# Tuning a minibinder against a DUF985 protein, side chain by side chain

The target was a DUF985 domain-containing protein from Gammaproteobacteria, possibly a single domain of it, and the binder was a 66-residue miniprotein. All structures here were computed, and every reported effect reflects a model's assessment of the interface rather than a measurement.

Target sequence: MTDPLPPTPACSARQLLTALNLEPHTEGGYYRRTFQTDQRPMLASAGGQRYLMTSIYYLLTGDSPIGHFHLNQSDILHYFHLGDALEYCLVYPDGRLETRVMGSDVLAGQCLQLHVPGGVWKASRLLPGAAGYGLISEAVCPGFDYADMQLGCKRQLSERFPRHAKLFERLCQS

Starting design: GKMRLYAVIIYVLDFNTDTSERVVFEAYIDEDEVDELIGENGFYIYYDEERDIKYYIFFRLLEVEN

Computed backbone of the complex, before any changes:
Amino acid sequence: MTDPLPPTPACSARQLLTALNLEPHTEGGYYRRTFQTDQRPMLASAGGQRYLMTSIYYLLTGDSPIGHFHLNQSDILHYFHLGDALEYCLVYPDGRLETRVMGSDVLAGQCLQLHVPGGVWKASRLLPGAAGYGLISEAVCPGFDYADMQLGCKRQLSERFPRHAKLFERLCQS
Amino acid sequence: GKMRLYAVIIYVLDFNTDTSERVVFEAYIDEDEVDELIGENGFYIYYDEERDIKYYIFFRLLEVEN
Repeated sequence: MTDPLPPTPACSARQLLTALNLEPHTEGGYYRRTFQTDQRPMLASAGGQRYLMTSIYYLLTGDSPIGHFHLNQSDILHYFHLGDALEYCLVYPDGRLETRVMGSDVLAGQCLQLHVPGGVWKASRLLPGAAGYGLISEAVCPGFDYADMQLGCKRQLSERFPRHAKLFERLCQS
Repeated sequence: GKMRLYAVIIYVLDFNTDTSERVVFEAYIDEDEVDELIGENGFYIYYDEERDIKYYIFFRLLEVEN
């Protein structure tokens, strides 16, 4: 039984990795920074200077299907480009879990754009489909710096949010 | 409510077998029941705790002549 409407992907994950010059990300998946606000004044922060905005491509694939839980201090807008749908799991400071699905099937309720506020724990996972990958961009404001990011530890997150322990077991890198 | 034809798209995440799949079929469903299930999220999440299987269920209204 064929899928009613998903578009056939124009290219493979390998072709995208090469064409977009993507490299492995420490949290999972593949990425490349594509933009930073070099022509604008930097923002001062407690951890140093920051670009006003930075942006990346981010790709999940069959061999690297999980963007593991991490926290960023900045706001991030995610923009879906092409491929299979991506599950996003967001754990808020008060412990509330929000699940979103990014993808091309807007009429079925998938979203093309997703805002994740600073201070929210976020993980992503590639959902099954015909392409075997999912490609997005992330715009980060204030611009991304590793000093503003924490990788999630399943032990620490499960102690803080015990009702989500199974989720952290599945989606934390460590 | 009014019975409408939908594509039903289900992502099945089976944590016991560490497998997942995407299932698609068509069905006539009461439009009001779909709206209630998906709410403001736009899709429905069902967790079978006994089997440790999570379902993400999407409904796309199909265009029907007549």

The starting design met the target with a set of strands and nearby loops. On the binder's first strand, Tyr11 hydrogen-bonded to target Gln110 and lay against Leu127 and Pro128. From the second strand, Ser20 and Arg22 also rested on that proline, and Arg22 formed a salt bridge with target Asp3. Binder Ala7 and Val24 touched target Pro4.

Binder Phe43, Ile45, Tyr56 and Phe58 covered the target surface around Thr99 and Val101, with Tyr56 also hydrogen-bonding to target Glu87. Binder Phe15 leaned on target Arg125 and Arg170. Salt bridges joined binder Asp52 to target Arg170, and binder Arg60 to target Asp105.

## 1. Val24→Trp and Arg60→Met

Our model estimated that Val24→Trp and Arg60→Met together greatly diminished binding. Val24, on the second strand, had touched target Pro4, while Arg60, on the fourth, had paired with target Asp105 and lain against Leu107 and Ala108. The mutant could not be placed reliably, so its contacts are unknown. Added bulk, a lost charge or both may have been responsible. The starting design remained the running best.

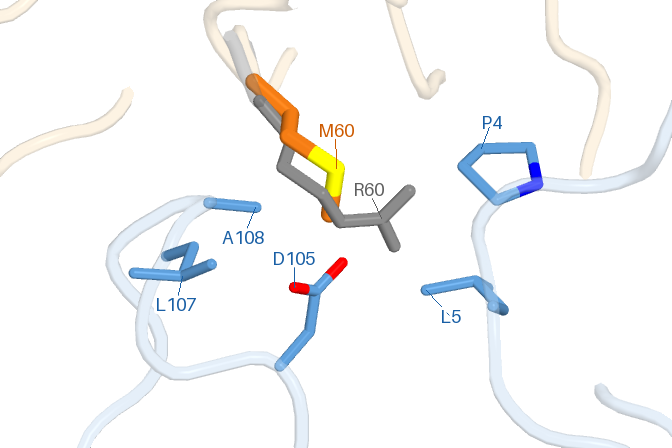
Arg60→Met, with the old side chain in gray, the new one in orange, and target residues including Asp105, Leu107 and Ala108 in blue. Dashes in these pictures mark polar contacts in a single prediction; the text follows the consensus of the predictions, so the two can differ.

## 2. Glu33→Leu

Binding after Glu33→Leu was predicted to be stronger. Position 33 sits in the binder's first helix, and neither side chain kept up a contact with the target. Elsewhere, binder Ala7 lost touch with target Pro4. The contacts do not explain the gain, though leucine may have helped the binder's own fold. This candidate became the running best.

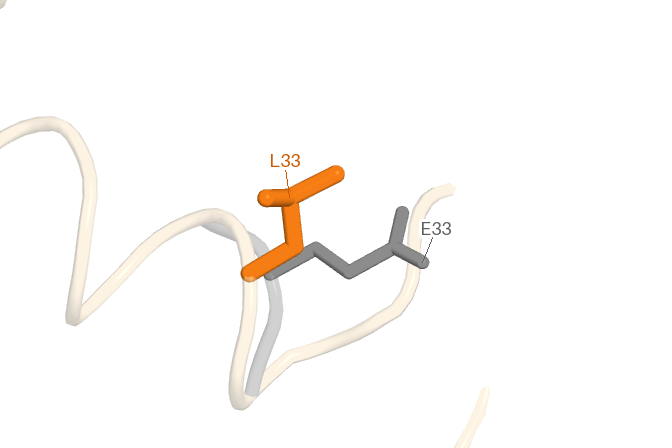
Glu33→Leu, with no target residue near enough to be drawn.

## 3. Asp52→Gln

Computationally, the binder carrying Asp52→Gln bound far less favorably than the running best. In that design, Asp52 on the fourth strand only grazed target Lys166 and Arg170. Glutamine made a hydrogen bond to Arg170 but removed a negative charge beside these positive residues, which suggests that the charge was worth more than the new bond. Asp52 stayed.

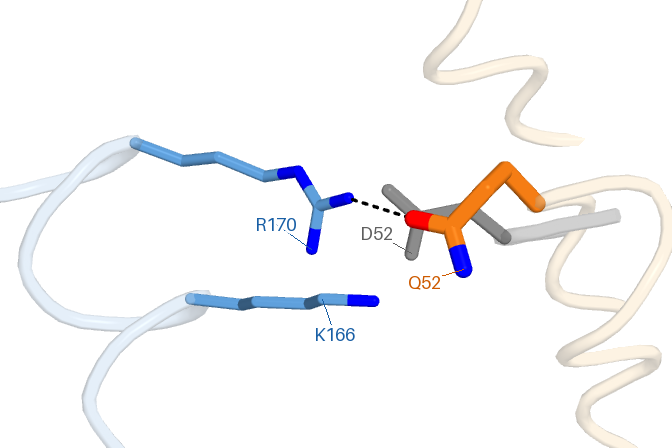
Asp52→Gln beside target Lys166 and Arg170.

## 4. Glu21→Val

The model estimated that Glu21→Val diminished binding. Both glutamate and valine at this second-strand position just brushed target Pro128, so the contacts offer no clear reason for the loss. The mutation was dropped.

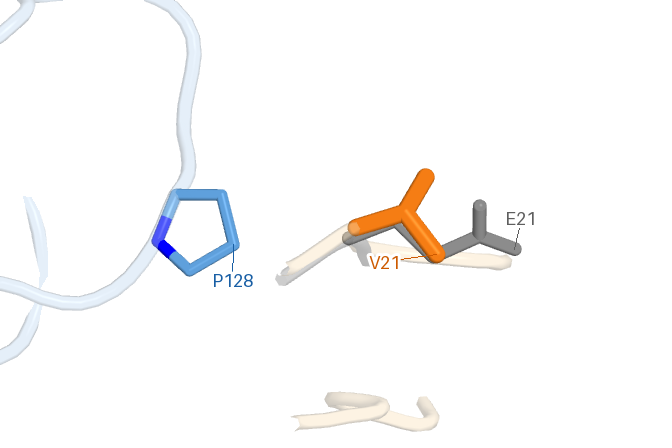
Glu21→Val near target Pro128.

## 5. Arg22→Lys

Predicted binding after Arg22→Lys was stronger. In the running best, the second-strand arginine formed a salt bridge with target Asp3, whereas lysine settled against target Pro128. Lysine keeps the positive charge, and its flexible carbon chain can lie along a proline ring. That may have suited this design, though it need not mean a general preference for lysine. The new running best carried Leu33 and Lys22.

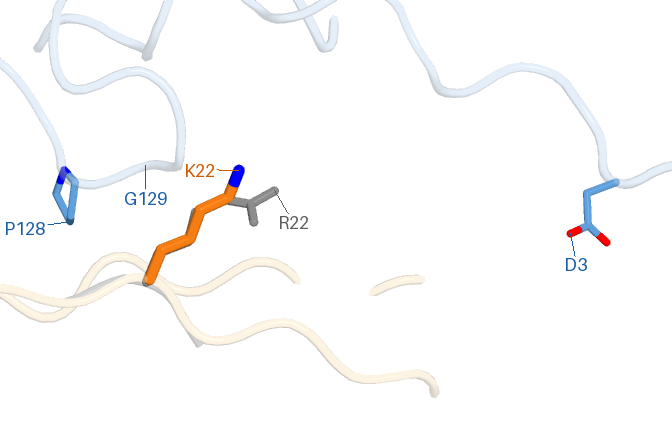
Arg22→Lys with target Asp3, Pro128 and Gly129.

## 6. Phe59→Asp

In the computation, the Phe59→Asp candidate compared unfavorably with the running best. Either residue at this fourth-strand position made only glancing contact with target Leu107 and Ala108, and binder Phe43 even gained a contact with target Arg100. The cost may have arisen within the binder, since aspartate is charged and a poor strand former. Phe59 was retained.

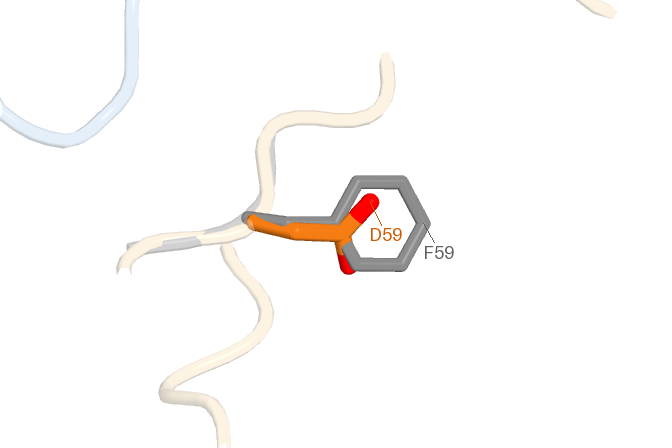
Phe59→Asp, with no target residue close enough to appear.

## 7. Ser20→Ile

Our model estimated that Ser20→Ile sharply diminished binding. The small serine on the second strand had rested on target Pro128, and isoleucine reached Arg125 and Leu127 as well. Binder Asp52 gained a salt bridge to target Lys166, but binder Tyr11 lost its hydrogen bond to target Gln110.

One reading is that the larger, branched side chain shifted the fit against the target loop, at a cost the added contacts could not repay. The running best kept Ser20.

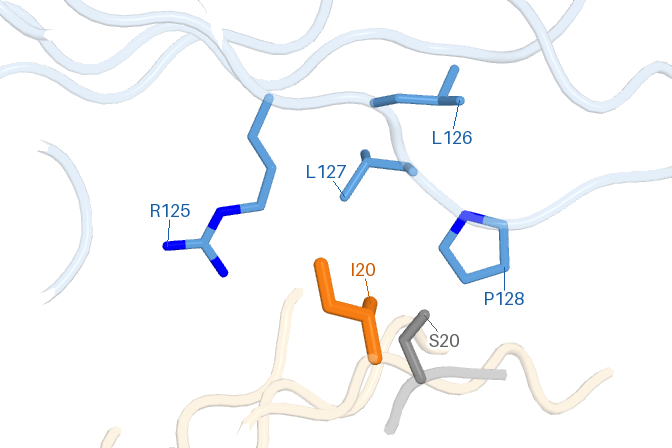
Ser20→Ile alongside target Arg125, Leu126, Leu127 and Pro128.

## 8. Asn41→Arg and Tyr56→Leu

Binding after Asn41→Arg and Tyr56→Leu was predicted to be stronger. Asn41, in a loop, had no lasting contact with the target, and arginine only skimmed target Thr99 and Gly109. On the fourth strand, Tyr56 had hydrogen-bonded to target Glu87 and pressed against it and Thr99. Leucine gave up that bond and nestled against Glu87 and Leu127.

Meanwhile, binder Lys54 gained a salt bridge with target Glu87, binder Phe43 reached target Arg100, and binder Phe58 lost contact with target Gly109. Removing the tyrosine may have freed Glu87 for a charged partner, but neither mutation was tested alone, so neither can claim the gain. Both entered the running best.

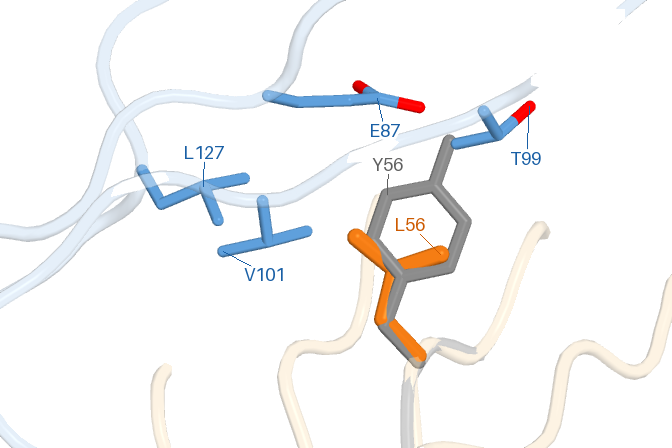
Tyr56→Leu among target Glu87, Thr99, Val101 and Leu127.

## 9. Glu21→Gln

Computationally, the binder carrying Glu21→Gln bound comparably to the running best. Glutamine brushed target Pro128 as lightly as glutamate had. The negative charge therefore seemed dispensable, and valine's earlier loss may have reflected its branched shape or nonpolar character. Glu21 stayed.

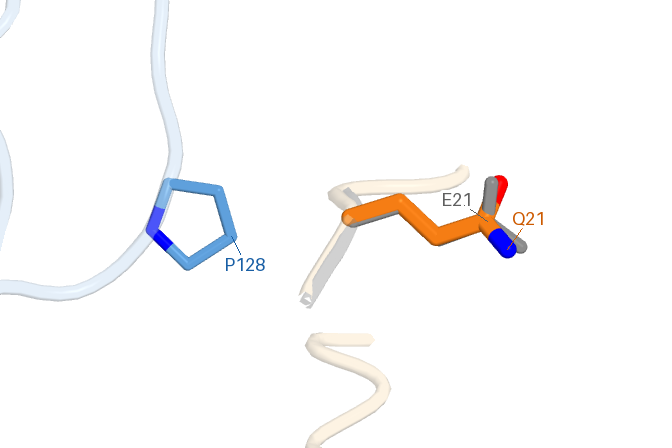
Glu21→Gln near target Pro128.

## 10. Phe15→Tyr

The model estimated that Phe15→Tyr left binding essentially unchanged. This loop phenylalanine lay against target Arg125 and Arg170, while tyrosine kept only the Arg170 contact. Aromatic rings sit well against arginine's flat charged group, and either ring appeared adequate. The mutation was not carried forward.

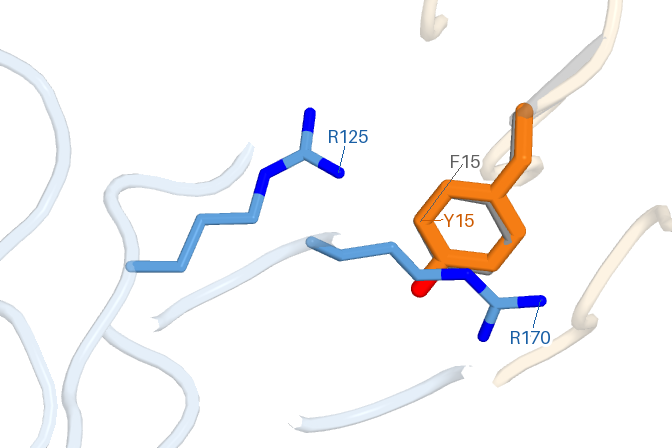
Phe15→Tyr with target Arg125 and Arg170.

## 11. Leu56→Met

Modelled binding after Leu56→Met was about the same. Methionine met target Glu87 and Leu127 just as leucine had, although binder Phe43 lost its contact with target Arg100. The site seemed to accept either medium-sized hydrophobic side chain, and Leu56 remained.

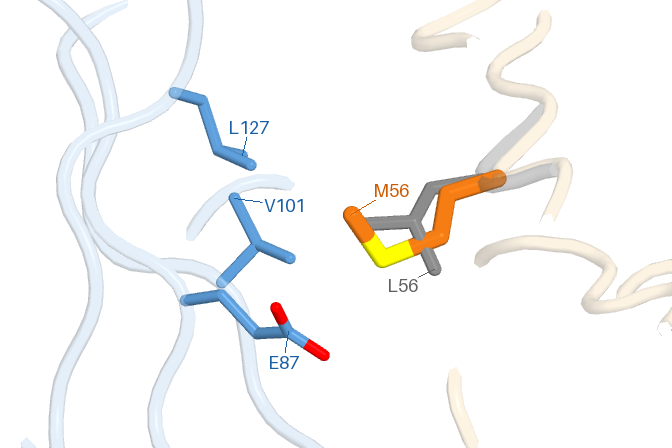
Leu56→Met among target Glu87, Val101 and Leu127.

## 12. Tyr47→His

In the prediction, the Tyr47→His candidate was on a par with the running best. Tyr47, on the third strand, only grazed target Lys166 and Arg170, and histidine held no consistent contact. Binder Glu49 picked up a salt bridge with Lys166, to no net benefit. Tyr47 was kept.

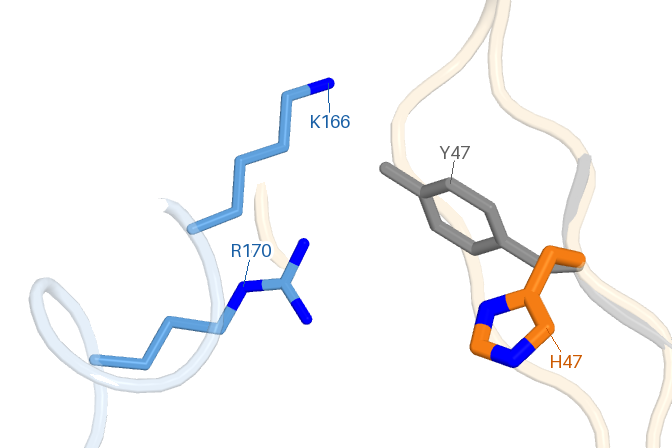
Tyr47→His with target Lys166 and Arg170.

## 13. Arg60→Lys

Our model estimated that Arg60→Lys did not appreciably change binding. Lysine preserved the salt bridge with target Asp105 and the contacts with Leu107 and Ala108, and binder Phe58 regained target Gly109. A long side chain with a positive tip appeared sufficient here. The running best retained Arg60.

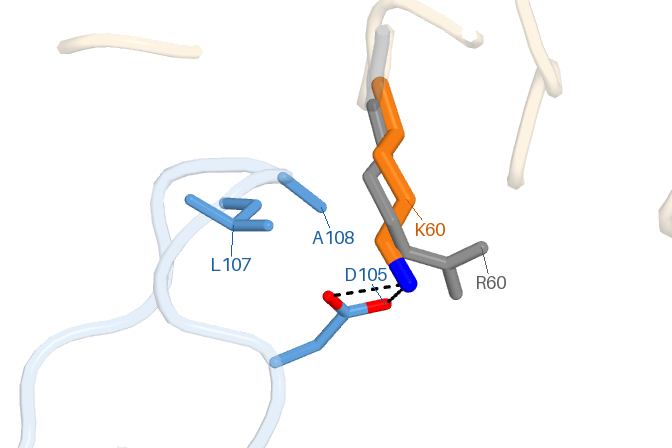
Arg60→Lys beside target Asp105, Leu107 and Ala108.

## 14. Phe15→Tyr and Lys22→Arg

Binding after Phe15→Tyr and Lys22→Arg was predicted to be about the same. Tyrosine again kept target Arg170 and lost Arg125, while binder Phe58 gained target Gly109. The restored arginine lay against target Pro128 as lysine had, without its earlier bridge to Asp3.

Because Phe15→Tyr alone had been neutral, lysine's advantage over arginine seemed to depend on the rest of the design, perhaps fading once both could rest on the proline. Neither mutation was adopted.

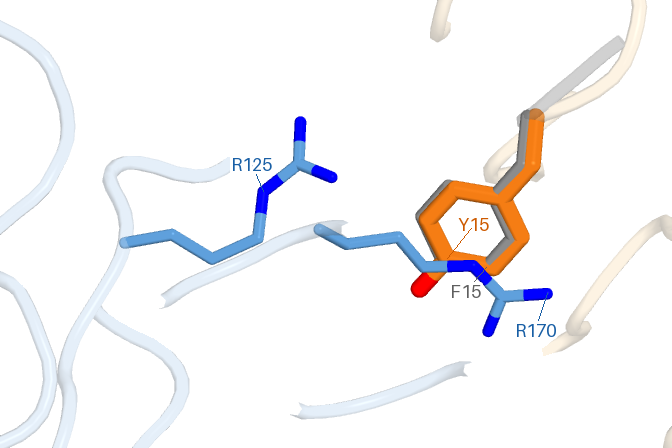
Phe15→Tyr in the double mutant, with target Arg125 and Arg170.

## 15. Tyr47→Glu

Computationally, the binder carrying Tyr47→Glu bound much like the running best. Tyrosine had skimmed target Lys166 and Arg170, and glutamate made only faint contact with Arg170. As the histidine result also suggested, position 47 was probably too peripheral to matter much, even with a complementary charge. Tyr47 stayed.

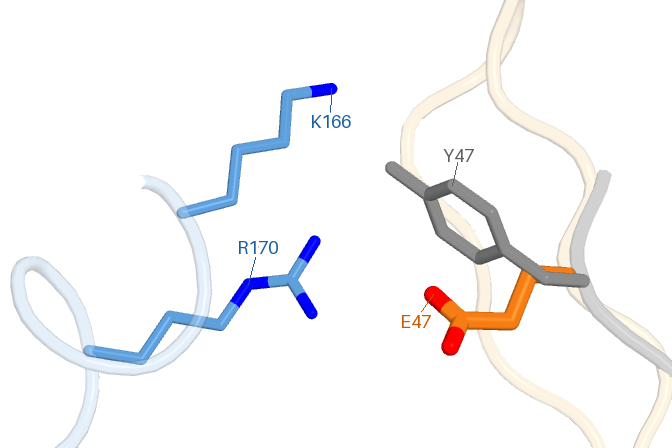
Tyr47→Glu with target Lys166 and Arg170.

## 16. Lys54→Tyr

The model estimated that Lys54→Tyr diminished binding. Lysine on the fourth strand had formed a salt bridge with target Glu87, whereas the uncharged tyrosine found no regular partner on the target. Losing that charge pair was the likely cause, and Lys54 was retained.

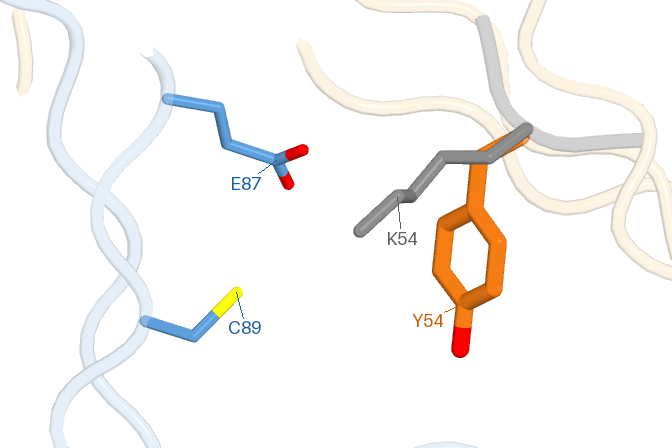
Lys54→Tyr with target Glu87 and Cys89.

## 17. Lys22→Pro

Predicted binding after Lys22→Pro was weaker. Proline kept the contact with target Pro128 and added Leu5. Binder Ile9 and Val24 also gained target Pro4, with Val24 reaching Leu5 too. However, binder Tyr11 lost its hydrogen bond to target Gln110, and binder Ser20 came away from Pro128.

Proline lacks the backbone NH used in strand pairing, so it may have distorted the second strand and traded useful contacts for poorer ones near the target's N-terminus. Lys22 stayed.

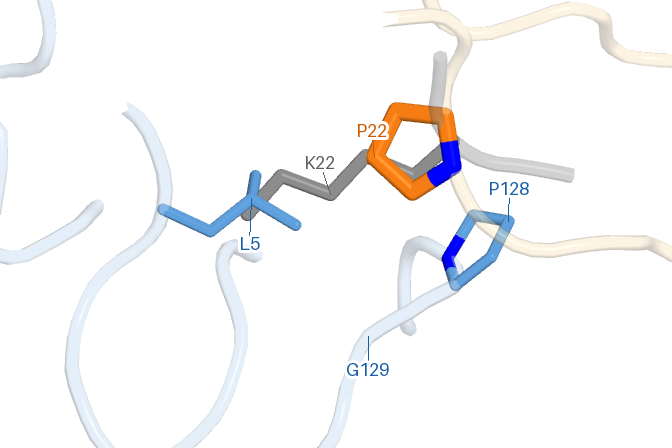
Lys22→Pro with target Leu5, Pro128 and Gly129.

## The best design

Candidate 8 was the best overall, carrying Arg22→Lys, Glu33→Leu, Asn41→Arg and Tyr56→Leu. It was predicted to bind far better than the starting design, and its interface was modelled with confidence.

Final sequence: GKMRLYAVIIYVLDFNTDTSEKVVFEAYIDEDLVDELIGERGFYIYYDEERDIKYLIFFRLLEVEN

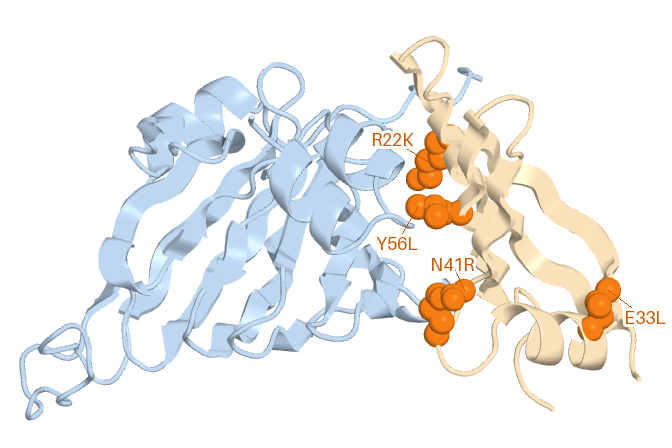
The whole final complex, with the target in pale blue, the binder in pale orange and the side chains that differ from the start as orange spheres.

## What this target wants from a binder

The predictions favor complementary charges along the binder's fourth strand: aspartate at 52 for target Arg170, lysine at 54 for target Glu87, and arginine or lysine at 60 for target Asp105.

The favored designs also present a hydrophobic surface. Leucine or methionine at binder position 56 meets target Glu87 and Leu127, and phenylalanine or tyrosine at 15 lies against target Arg170. Binder Leu13 rests on target Leu127, while binder Phe43, Ile45 and Phe58 cover the region around target Thr99 and Val101, although those four positions were never varied.

Around target Pro128, the predictions favor a small residue at binder position 20, a polar one at 21, and lysine or, depending on context, arginine at 22. Binder Tyr11's hydrogen bond to target Gln110 looks worth protecting, since both candidates seen to lose it fared worse despite gaining other contacts. Away from the interface, leucine is favored over glutamate at binder position 33.

The changes to avoid in the binder, by these predictions, are removing the charge at 52 or 54, placing a branched hydrophobic residue at 20 or 21, and introducing proline at 22, aspartate at 59, or tryptophan at 24 together with methionine at 60.